# Substitutions in a minibinder against a Tenacibaculum aiptasiae protein

The target is an Arm DNA-binding domain-containing protein from Tenacibaculum aiptasiae.

Target sequence: MSMKLSVLFICNRSKINKKGFCPMKCRITYNKKRREFTTGVFINPNHWGSKKQMLLKKVENSKIVNSKLSLTIQLIVKAIYLLRELINDQKNS

Starting minibinder: MKKKYEILSKYSSEKYGKIILALVKTKKGYPLLIAYKSEMSEEEVNKIVEKAEKEVEKEYKKYTKKERENAKLAEKAFKGVMEIFFGEE

Computed backbone of the complex, before any changes:
């Protein structure tokens, strides 16, 4: 019954482009199941704070990037909530 | 021809039944994702679409072209969640 969600943004350093920017993936872990998708966000890996899960505040455009990551989390949470409601409605009817 | 949504994917499992992921194509051009049970009537789905479209319209003026482009990110996120719920491992 306990549901645990984890969202992790991963800089794939092995796929750094010609300009030194790293594509960012999002990993969803929910009830021990895991799925990844590409966010379309590219960042300088030297400016990425993996522990804080954000670009350093003083980095140019960090607000735009960090807001996209925050939005991604909100979208995942909303999708889980909607699906759980839909499934529970089936049970009650 | 008043099609308010397009079916993107259908998911089925013994545990959760049959659920459809659909794309609402709003008149303002902002794509909106919904999920519904396969047995739901078209009329019921249209009511959900109308309610969701009104909510997006209230928010639409706050968003730019780039924020509307984040709808592709929303689709990827939603599909990832659907695959977690309906995927086998």
């Amino acid at each position: 019954m306990s549901m645990k969600l984890s969202v992790l943004f991963i800089c794939n350093r092995s796929k750094i482009n010609k300009k030194g920017f790293c594509p960012m993936k999002c990993r969803i872990t929910y009830n021990k199941k895991r799925r990844e998708f590409t966010t379309g966000v590219f960042i300088n890996p030297n400016h990425w704070g993996s522990k804080k899960q954000m670009l350093l505040k003083k980095v140019e455009n960090s607000k735009i990037v960090n807001s996209k990551l925050s939005l991604t989390i909100q979208l995942i949470v909303k999708a889980i909530y909607l699906l759980r409601e839909l499934i529970n409605d089936q049970k009650n009817s | 021809m008043k099609k308010k949504y397009e079916i993107l994917s259908k998911y089925s499992s013994e545990k959760y039944g049959k659920i459809i992921l659909a794309l609402v194509k709003t008149k303002k051009g902002y794509p909106l994702l919904i999920a519904y049970k396969s047995e739901m009537s078209e009329e019921e789905v249209n009511k959900i679409v109308e309610k969701a479209e009104k909510e997006v319209e209230k928010e639409y003026k706050k968003y730019t072209k780039k924020e509307r482009e984040n709808a592709k990110l929303a689709e990827k996120a939603f599909k990832g969640v659907m695959e977690i719920f309906f995927g086998e491992e």

The structures here are predictions, and every verdict on binding is computed from their interfaces rather than measured.

## Step 1: lysine in place of Glu59, aspartate in place of Glu83

Binder Glu59, in the first helix, has no steady target contact. Glu83, in the third helix, packs against target Arg35 and forms a salt bridge with it.

The modelled interface improves, and both substitutions enter the baseline. The shorter Asp83 keeps the packing but loses the salt bridge, while Lys59 makes no steady contact. Binder Leu73 also reaches target Leu75. Neither substitution can be credited alone.

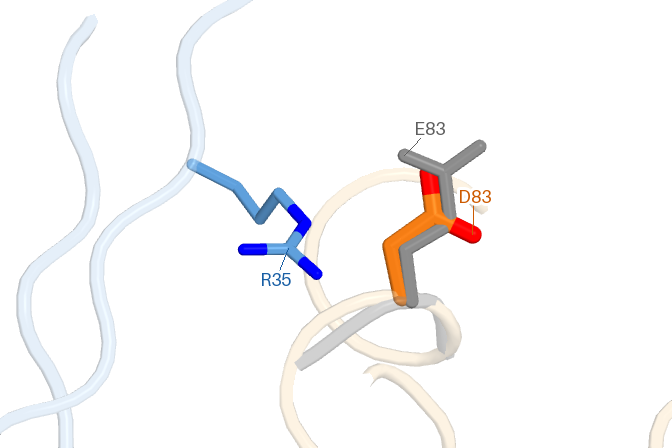
Aspartate in place of Glu83 beside target Arg35, with the old side chain gray, the new one orange and target residues blue. Each close-up shows one of several predicted models, with close polar atoms joined by dashes; only those that persist from model to model count as bonds in the text.

## Step 2: glycine in place of Lys37, valine in place of Ala77, tyrosine in place of Met82

Binder Lys37, on the third strand, rests against target Leu86. In the third helix, Ala77 meets target Phe37 and Met82 meets target Leu83.

This variant comes out behind in the prediction. Val77 adds contacts with target Leu75 and Ile76, but Gly37 and Tyr82 only graze the target. Lost packing may outweigh the gain.

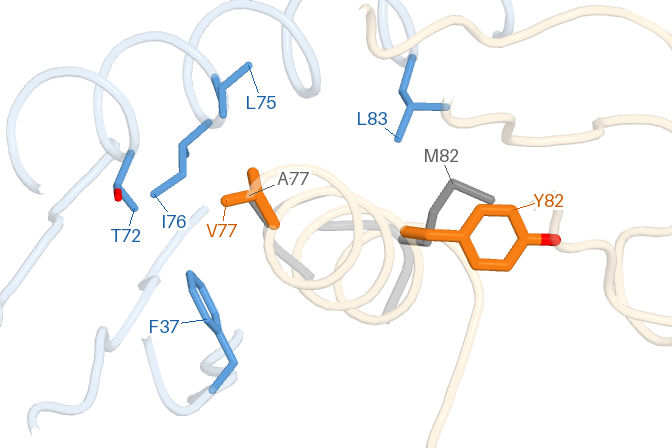
Valine in place of Ala77 and tyrosine in place of Met82, with target Phe37, Leu75, Ile76 and Leu83.

## Step 3: glutamine in place of Gly80

Binder Gly80, in the third helix, lies just within reach of target Ile28 and Arg35.

The modelled interface deteriorates sharply. Gln80 packs against target Arg35 and Phe37, while binder Glu69 loses its salt bridge to target Lys68. Glycine probably lets the helix approach more closely than a long side chain allows.

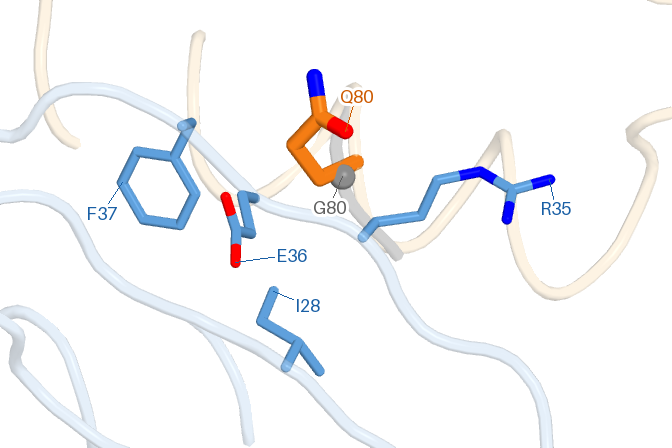
Glutamine in place of Gly80, near target Ile28, Arg35 and Phe37.

## Step 4: asparagine in place of Lys37

Binder Lys37 lies against target Leu86.

The prediction puts this single substitution behind the baseline. Asn37 has no steady target contact, which suggests that lysine's long carbon chain covers a leucine that the short, polar asparagine cannot.

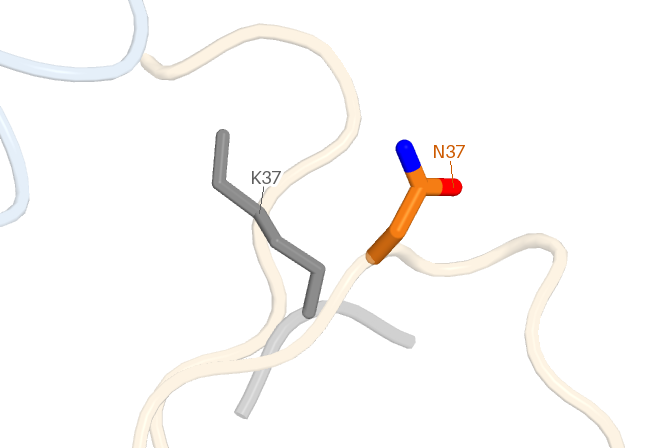
Asparagine in place of Lys37, with the old binder overlaid on the new pose and no target residue near enough to draw.

## Step 5: tyrosine in place of Leu73, methionine in place of Lys76, isoleucine in place of Glu89

In the binder's third helix, Leu73 touches target Thr39, Thr72 and Leu75, while Lys76 packs against target Phe37 and hydrogen-bonds to the backbone and side chain of Thr38. Binder Glu89, the last residue, forms a salt bridge with target Arg35.

Together they come out far behind in the prediction. Tyr73 trades target Thr72 and Leu75 for Lys68, Met76 packs without hydrogen bonding, and Ile89 loses steady contact. Removing so many polar interactions is a likely cost, though the shares cannot be separated.

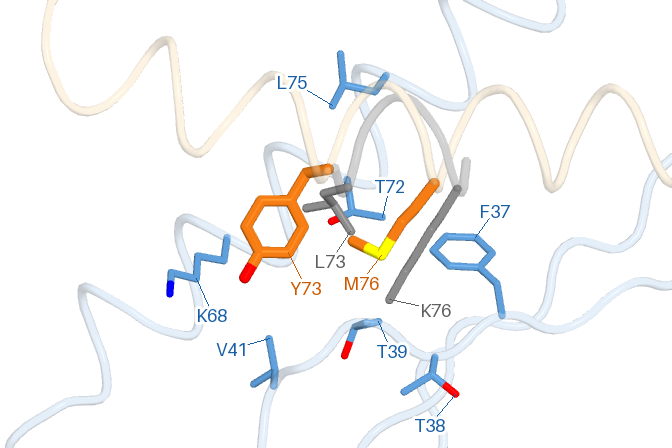
Tyrosine in place of Leu73 and methionine in place of Lys76, with target Phe37, Thr38, Thr39, Lys68, Thr72 and Leu75.

## Step 6: histidine in place of Tyr36

Binder Tyr36, on the third strand, only brushes target Leu86.

The modelled interface holds about level, and the baseline keeps tyrosine. His36 makes the same glancing contact, so this position seems to contribute little with either ring.

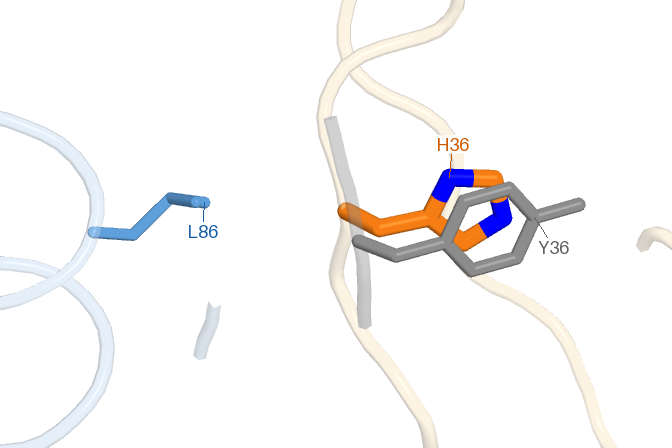
Histidine in place of Tyr36, beside target Leu86.

## Step 7: histidine in place of Phe78

Binder Phe78, in the third helix, packs against Ala79 and Leu83 on a target helix.

A large deterioration follows in the model. His78 retains only Ala79, and binder Ile19 and Lys37 both lose their packing on target Leu86. A smaller, more polar ring probably suits this hydrophobic surface poorly.

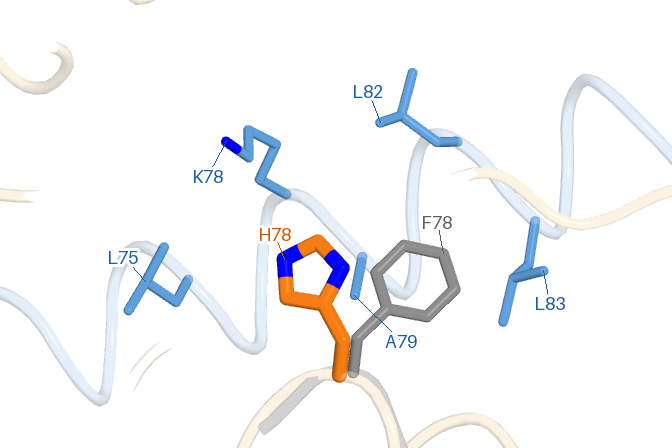
Histidine in place of Phe78, facing target Leu75, Lys78, Ala79, Leu82 and Leu83.

## Step 8: lysine in place of Ile84

Binder Ile84, late in the third helix, nestles among target Ile28, Tyr30, Lys33 and Arg35, with a backbone hydrogen bond to Lys33.

The variant falls far behind in the prediction, which finds no reliable placement for it. Lysine would bring a positive charge into a hydrophobic site flanked by basic residues, a plausible cause.

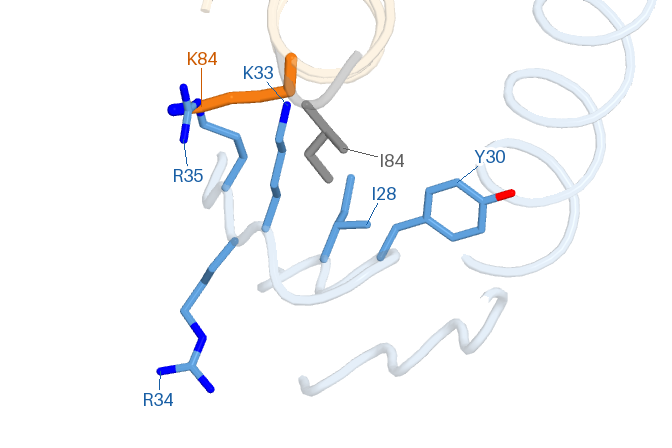
Lysine in place of Ile84, overlaid on the earlier design's pose, with target Ile28, Tyr30, Lys33 and Arg35.

## Step 9: tyrosine in place of Glu39, tryptophan in place of Ala77

Binder Glu39 sits in a loop without steady target contact, while Ala77 touches target Phe37.

The modelled interface deteriorates greatly, and the binder's position becomes too uncertain to assign contacts. Tryptophan may be too bulky for alanine's space, although Tyr39 could also contribute.

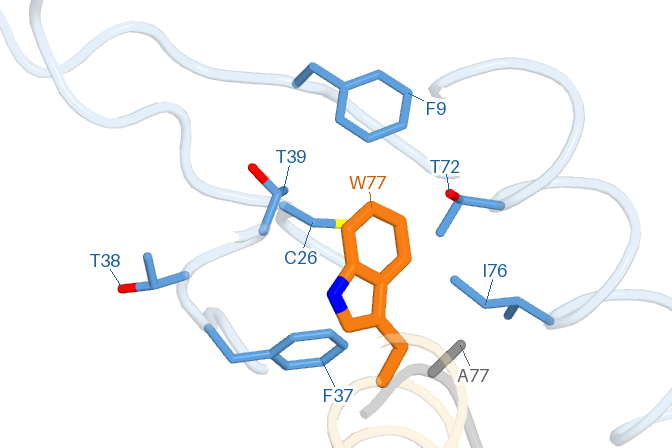
Tryptophan in place of Ala77, with target Phe9, Cys26, Phe37, Thr72 and Ile76.

## Step 10: alanine in place of Lys37, aspartate in place of Glu88

Binder Lys37 covers target Leu86, and Glu88, in the terminal loop, skims target Arg35.

This pair comes out behind in the prediction. Asp88 gains a backbone hydrogen bond to Arg35, but Ala37 and binder Ile19 no longer pack on Leu86. As with glycine and asparagine, the shorter reach at position 37 is a likely cost.

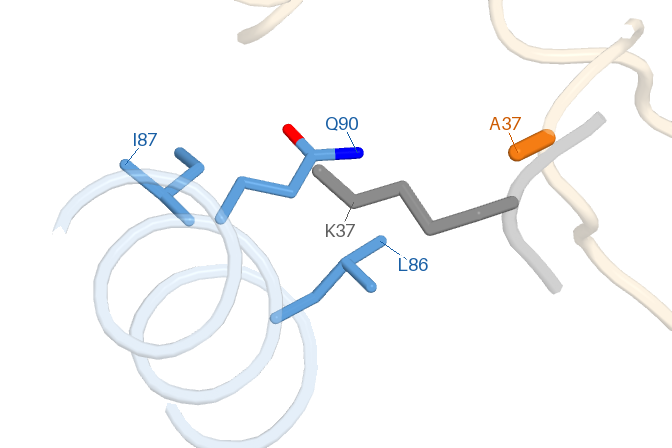
Alanine in place of Lys37, near target Leu86, Ile87 and Gln90.

## Step 11: leucine in place of Tyr63, phenylalanine in place of Met82, leucine in place of Ile84

Binder Tyr63, in the second helix, has no steady target contact. Met82 touches target Leu83, and Ile84 occupies the site around target Ile28 and Tyr30.

The modelled interface improves, and the baseline takes all three substitutions. Phe82 spans target Leu82 and Leu83. Leu84 loses the backbone hydrogen bond but extends its packing to target Leu5, Thr29 and Arg34, while Leu63 makes no steady contact. Broader hydrophobic packing may explain the gain, which comes even though binder Lys37 leaves target Leu86.

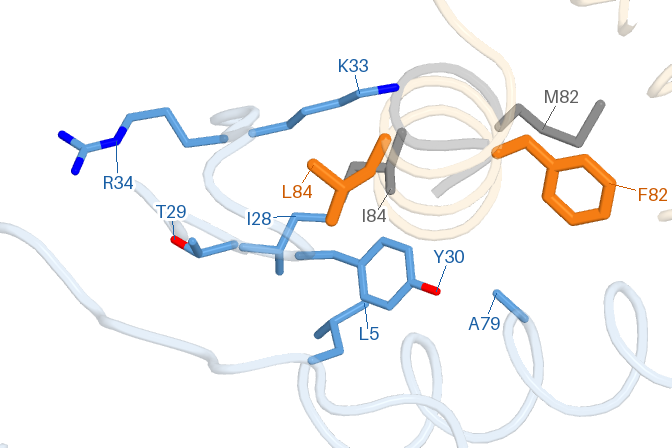
Leucine in place of Ile84 and phenylalanine in place of Met82, with target Leu5, Ile28, Tyr30, Lys33 and Ala79.

## Step 12: leucine in place of Ile48, tyrosine in place of Phe82, isoleucine in place of Leu84

Binder Ile48, in the first helix, grazes target Asn92. Phe82 lies across target Leu82 and Leu83, and Leu84 fills the site around target Ile28.

The prediction places this variant far behind, in a shifted pose. Leu48 has no steady contact, Tyr82 loses target Leu82, and Ile84 gives up target Leu5, Thr29 and Arg34. Binder Leu73 and Ala77 also leave target Phe37. Reduced packing is a plausible cause, but no substitution is isolated.

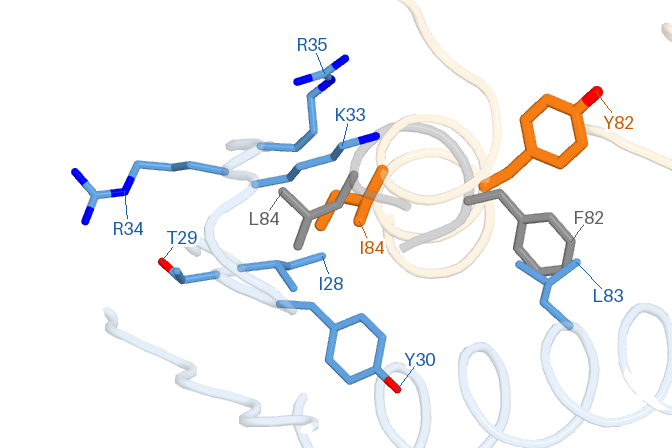
Isoleucine in place of Leu84 and tyrosine in place of Phe82, with target Ile28, Tyr30, Arg35 and Leu83.

## Step 13: asparagine in place of Tyr16

Binder Tyr16, in a loop, packs against target Ile87.

The modelled interface improves greatly, and Asn16 joins the baseline. It has no steady target contact itself, but the pose shifts. Binder Ile19 moves from target Leu86 to Gln90, binder Leu33 gains target Leu83, and binder Tyr60 gains target Lys78. The bulky tyrosine may have held the binder in a less favorable orientation.

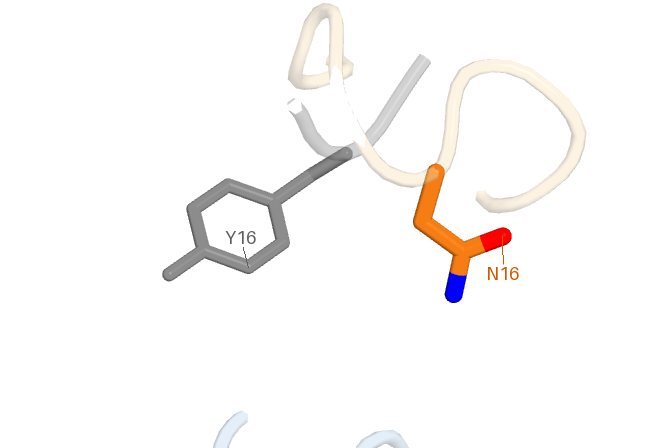
Asparagine in place of Tyr16, with the old binder overlaid on the new pose and no target residue near enough to draw.

## Step 14: alanine in place of Phe78, tryptophan in place of Leu84

Binder Phe78 now rests on target Leu75, Lys78 and Ala79. Leu84 contacts target Ile28, Tyr30, Lys33 and Arg35.

These substitutions come out far behind in the prediction. Trp84 keeps the same neighbors and adds hydrogen bonds to Lys33, but Ala78 loses steady contact and the pose shifts. Given the histidine result, losing Phe78 is the likelier cause, though tryptophan is untested alone.

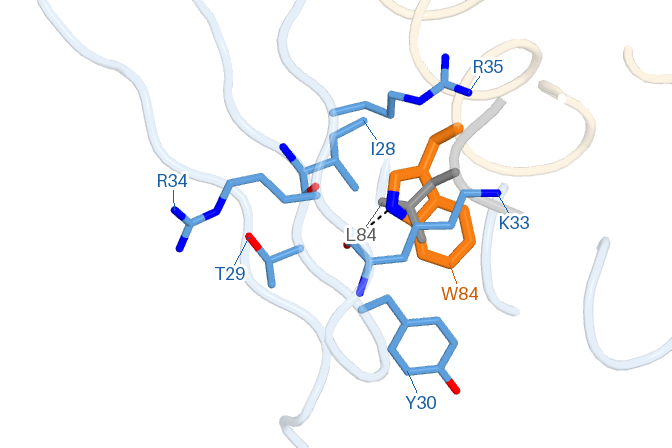
Tryptophan in place of Leu84, among target Ile28, Tyr30, Lys33 and Arg35.

## Step 15: phenylalanine in place of Asn70, aspartate in place of Glu89

Binder Asn70, in the loop before the third helix, touches target Leu71. Glu89 pairs with target Arg35.

The modelled interface deteriorates steeply. Phe70 still meets only Leu71, and the shorter Asp89 loses the salt bridge. Binder Tyr60 and Leu63 also come away from target Lys78 and Gln74, respectively. The missing charge pair may matter, as may the extra bulk in the loop.

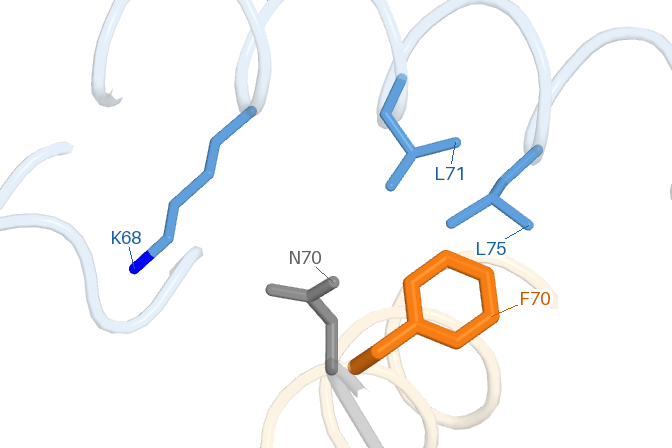
Phenylalanine in place of Asn70, near target Lys68, Leu71 and Leu75.

## Step 16: isoleucine in place of Leu33, methionine in place of Ala77, tryptophan in place of Phe82

Binder Leu33, on the third strand, packs against target Ala79, Leu82 and Leu83. Ala77 meets target Phe37 and Leu75, while Phe82 now only brushes target Leu83.

In the prediction, this variant ends up far behind. Ile33 keeps only Ala79, Trp82 has no steady contact, and Met77 adds target Thr72 and Ile76. The pose shifts, and binder Tyr60 and Leu63 lose packing. Crowding at position 77 or poorer reach at 33 could be responsible.

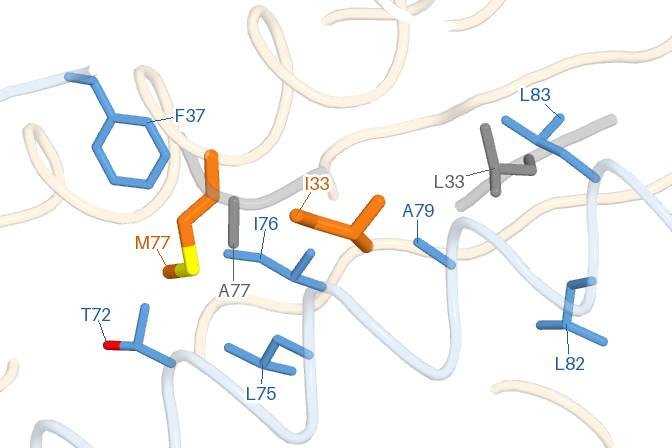
Methionine in place of Ala77 and isoleucine in place of Leu33, with target Phe37, Thr72, Leu75, Ile76, Ala79, Leu82 and Leu83.

## The final design and what the target favors

The best design overall is the baseline from step 13, which comes out far ahead of the start with a confidently predicted interface. It carries Asn16, Lys59, Leu63, Phe82, Asp83 and Leu84. In this pose, binder Lys59 hydrogen-bonds to target Tyr81 and binder Leu63 packs against target Gln74, Leu75 and Lys78, contacts neither made when introduced.

Final sequence: MKKKYEILSKYSSEKNGKIILALVKTKKGYPLLIAYKSEMSEEEVNKIVEKAEKEVEKKYKKLTKKERENAKLAEKAFKGVFDLFFGEE

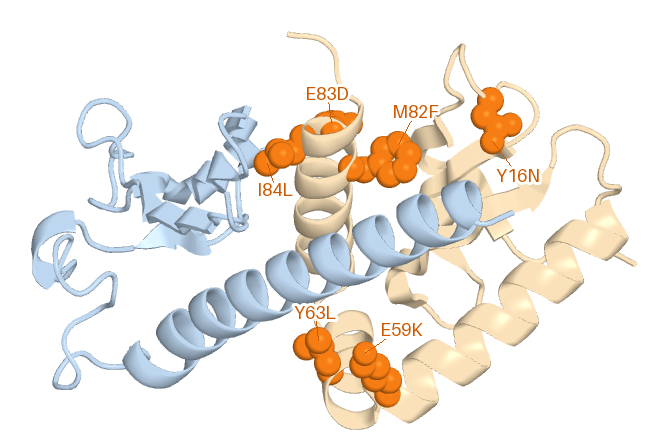
The final complex, with the target pale blue, the binder pale orange and side chains that differ from the start as orange spheres.

The predictions favor hydrophobic coverage of the target helix from Leu71 to Ile87, supplied by binder Leu33, Tyr60, Leu63, Phe78, Val81, Phe85 and Phe86. Phenylalanine is preferred at binder position 78, and a nonpolar residue such as leucine at 84, beside target Ile28 and Tyr30. Near target Phe37, they favor keeping binder Gly80 small, and probably Ala77 too, although larger residues at 77 appear only alongside other substitutions.

The favored design also keeps polar anchors: binder Lys76 hydrogen-bonds to target Thr38, and binder Glu67 and Glu89 pair with target Lys78 and Arg35, respectively.

The predictions disfavor tyrosine at binder position 16 relative to asparagine, a positive charge at 84 and a polar ring at 78. They also disfavor shortening binder Lys37, at least in the earlier pose. Extra contacts from a larger side chain are a poor guide here, since the predicted fit of the whole binder can worsen despite them.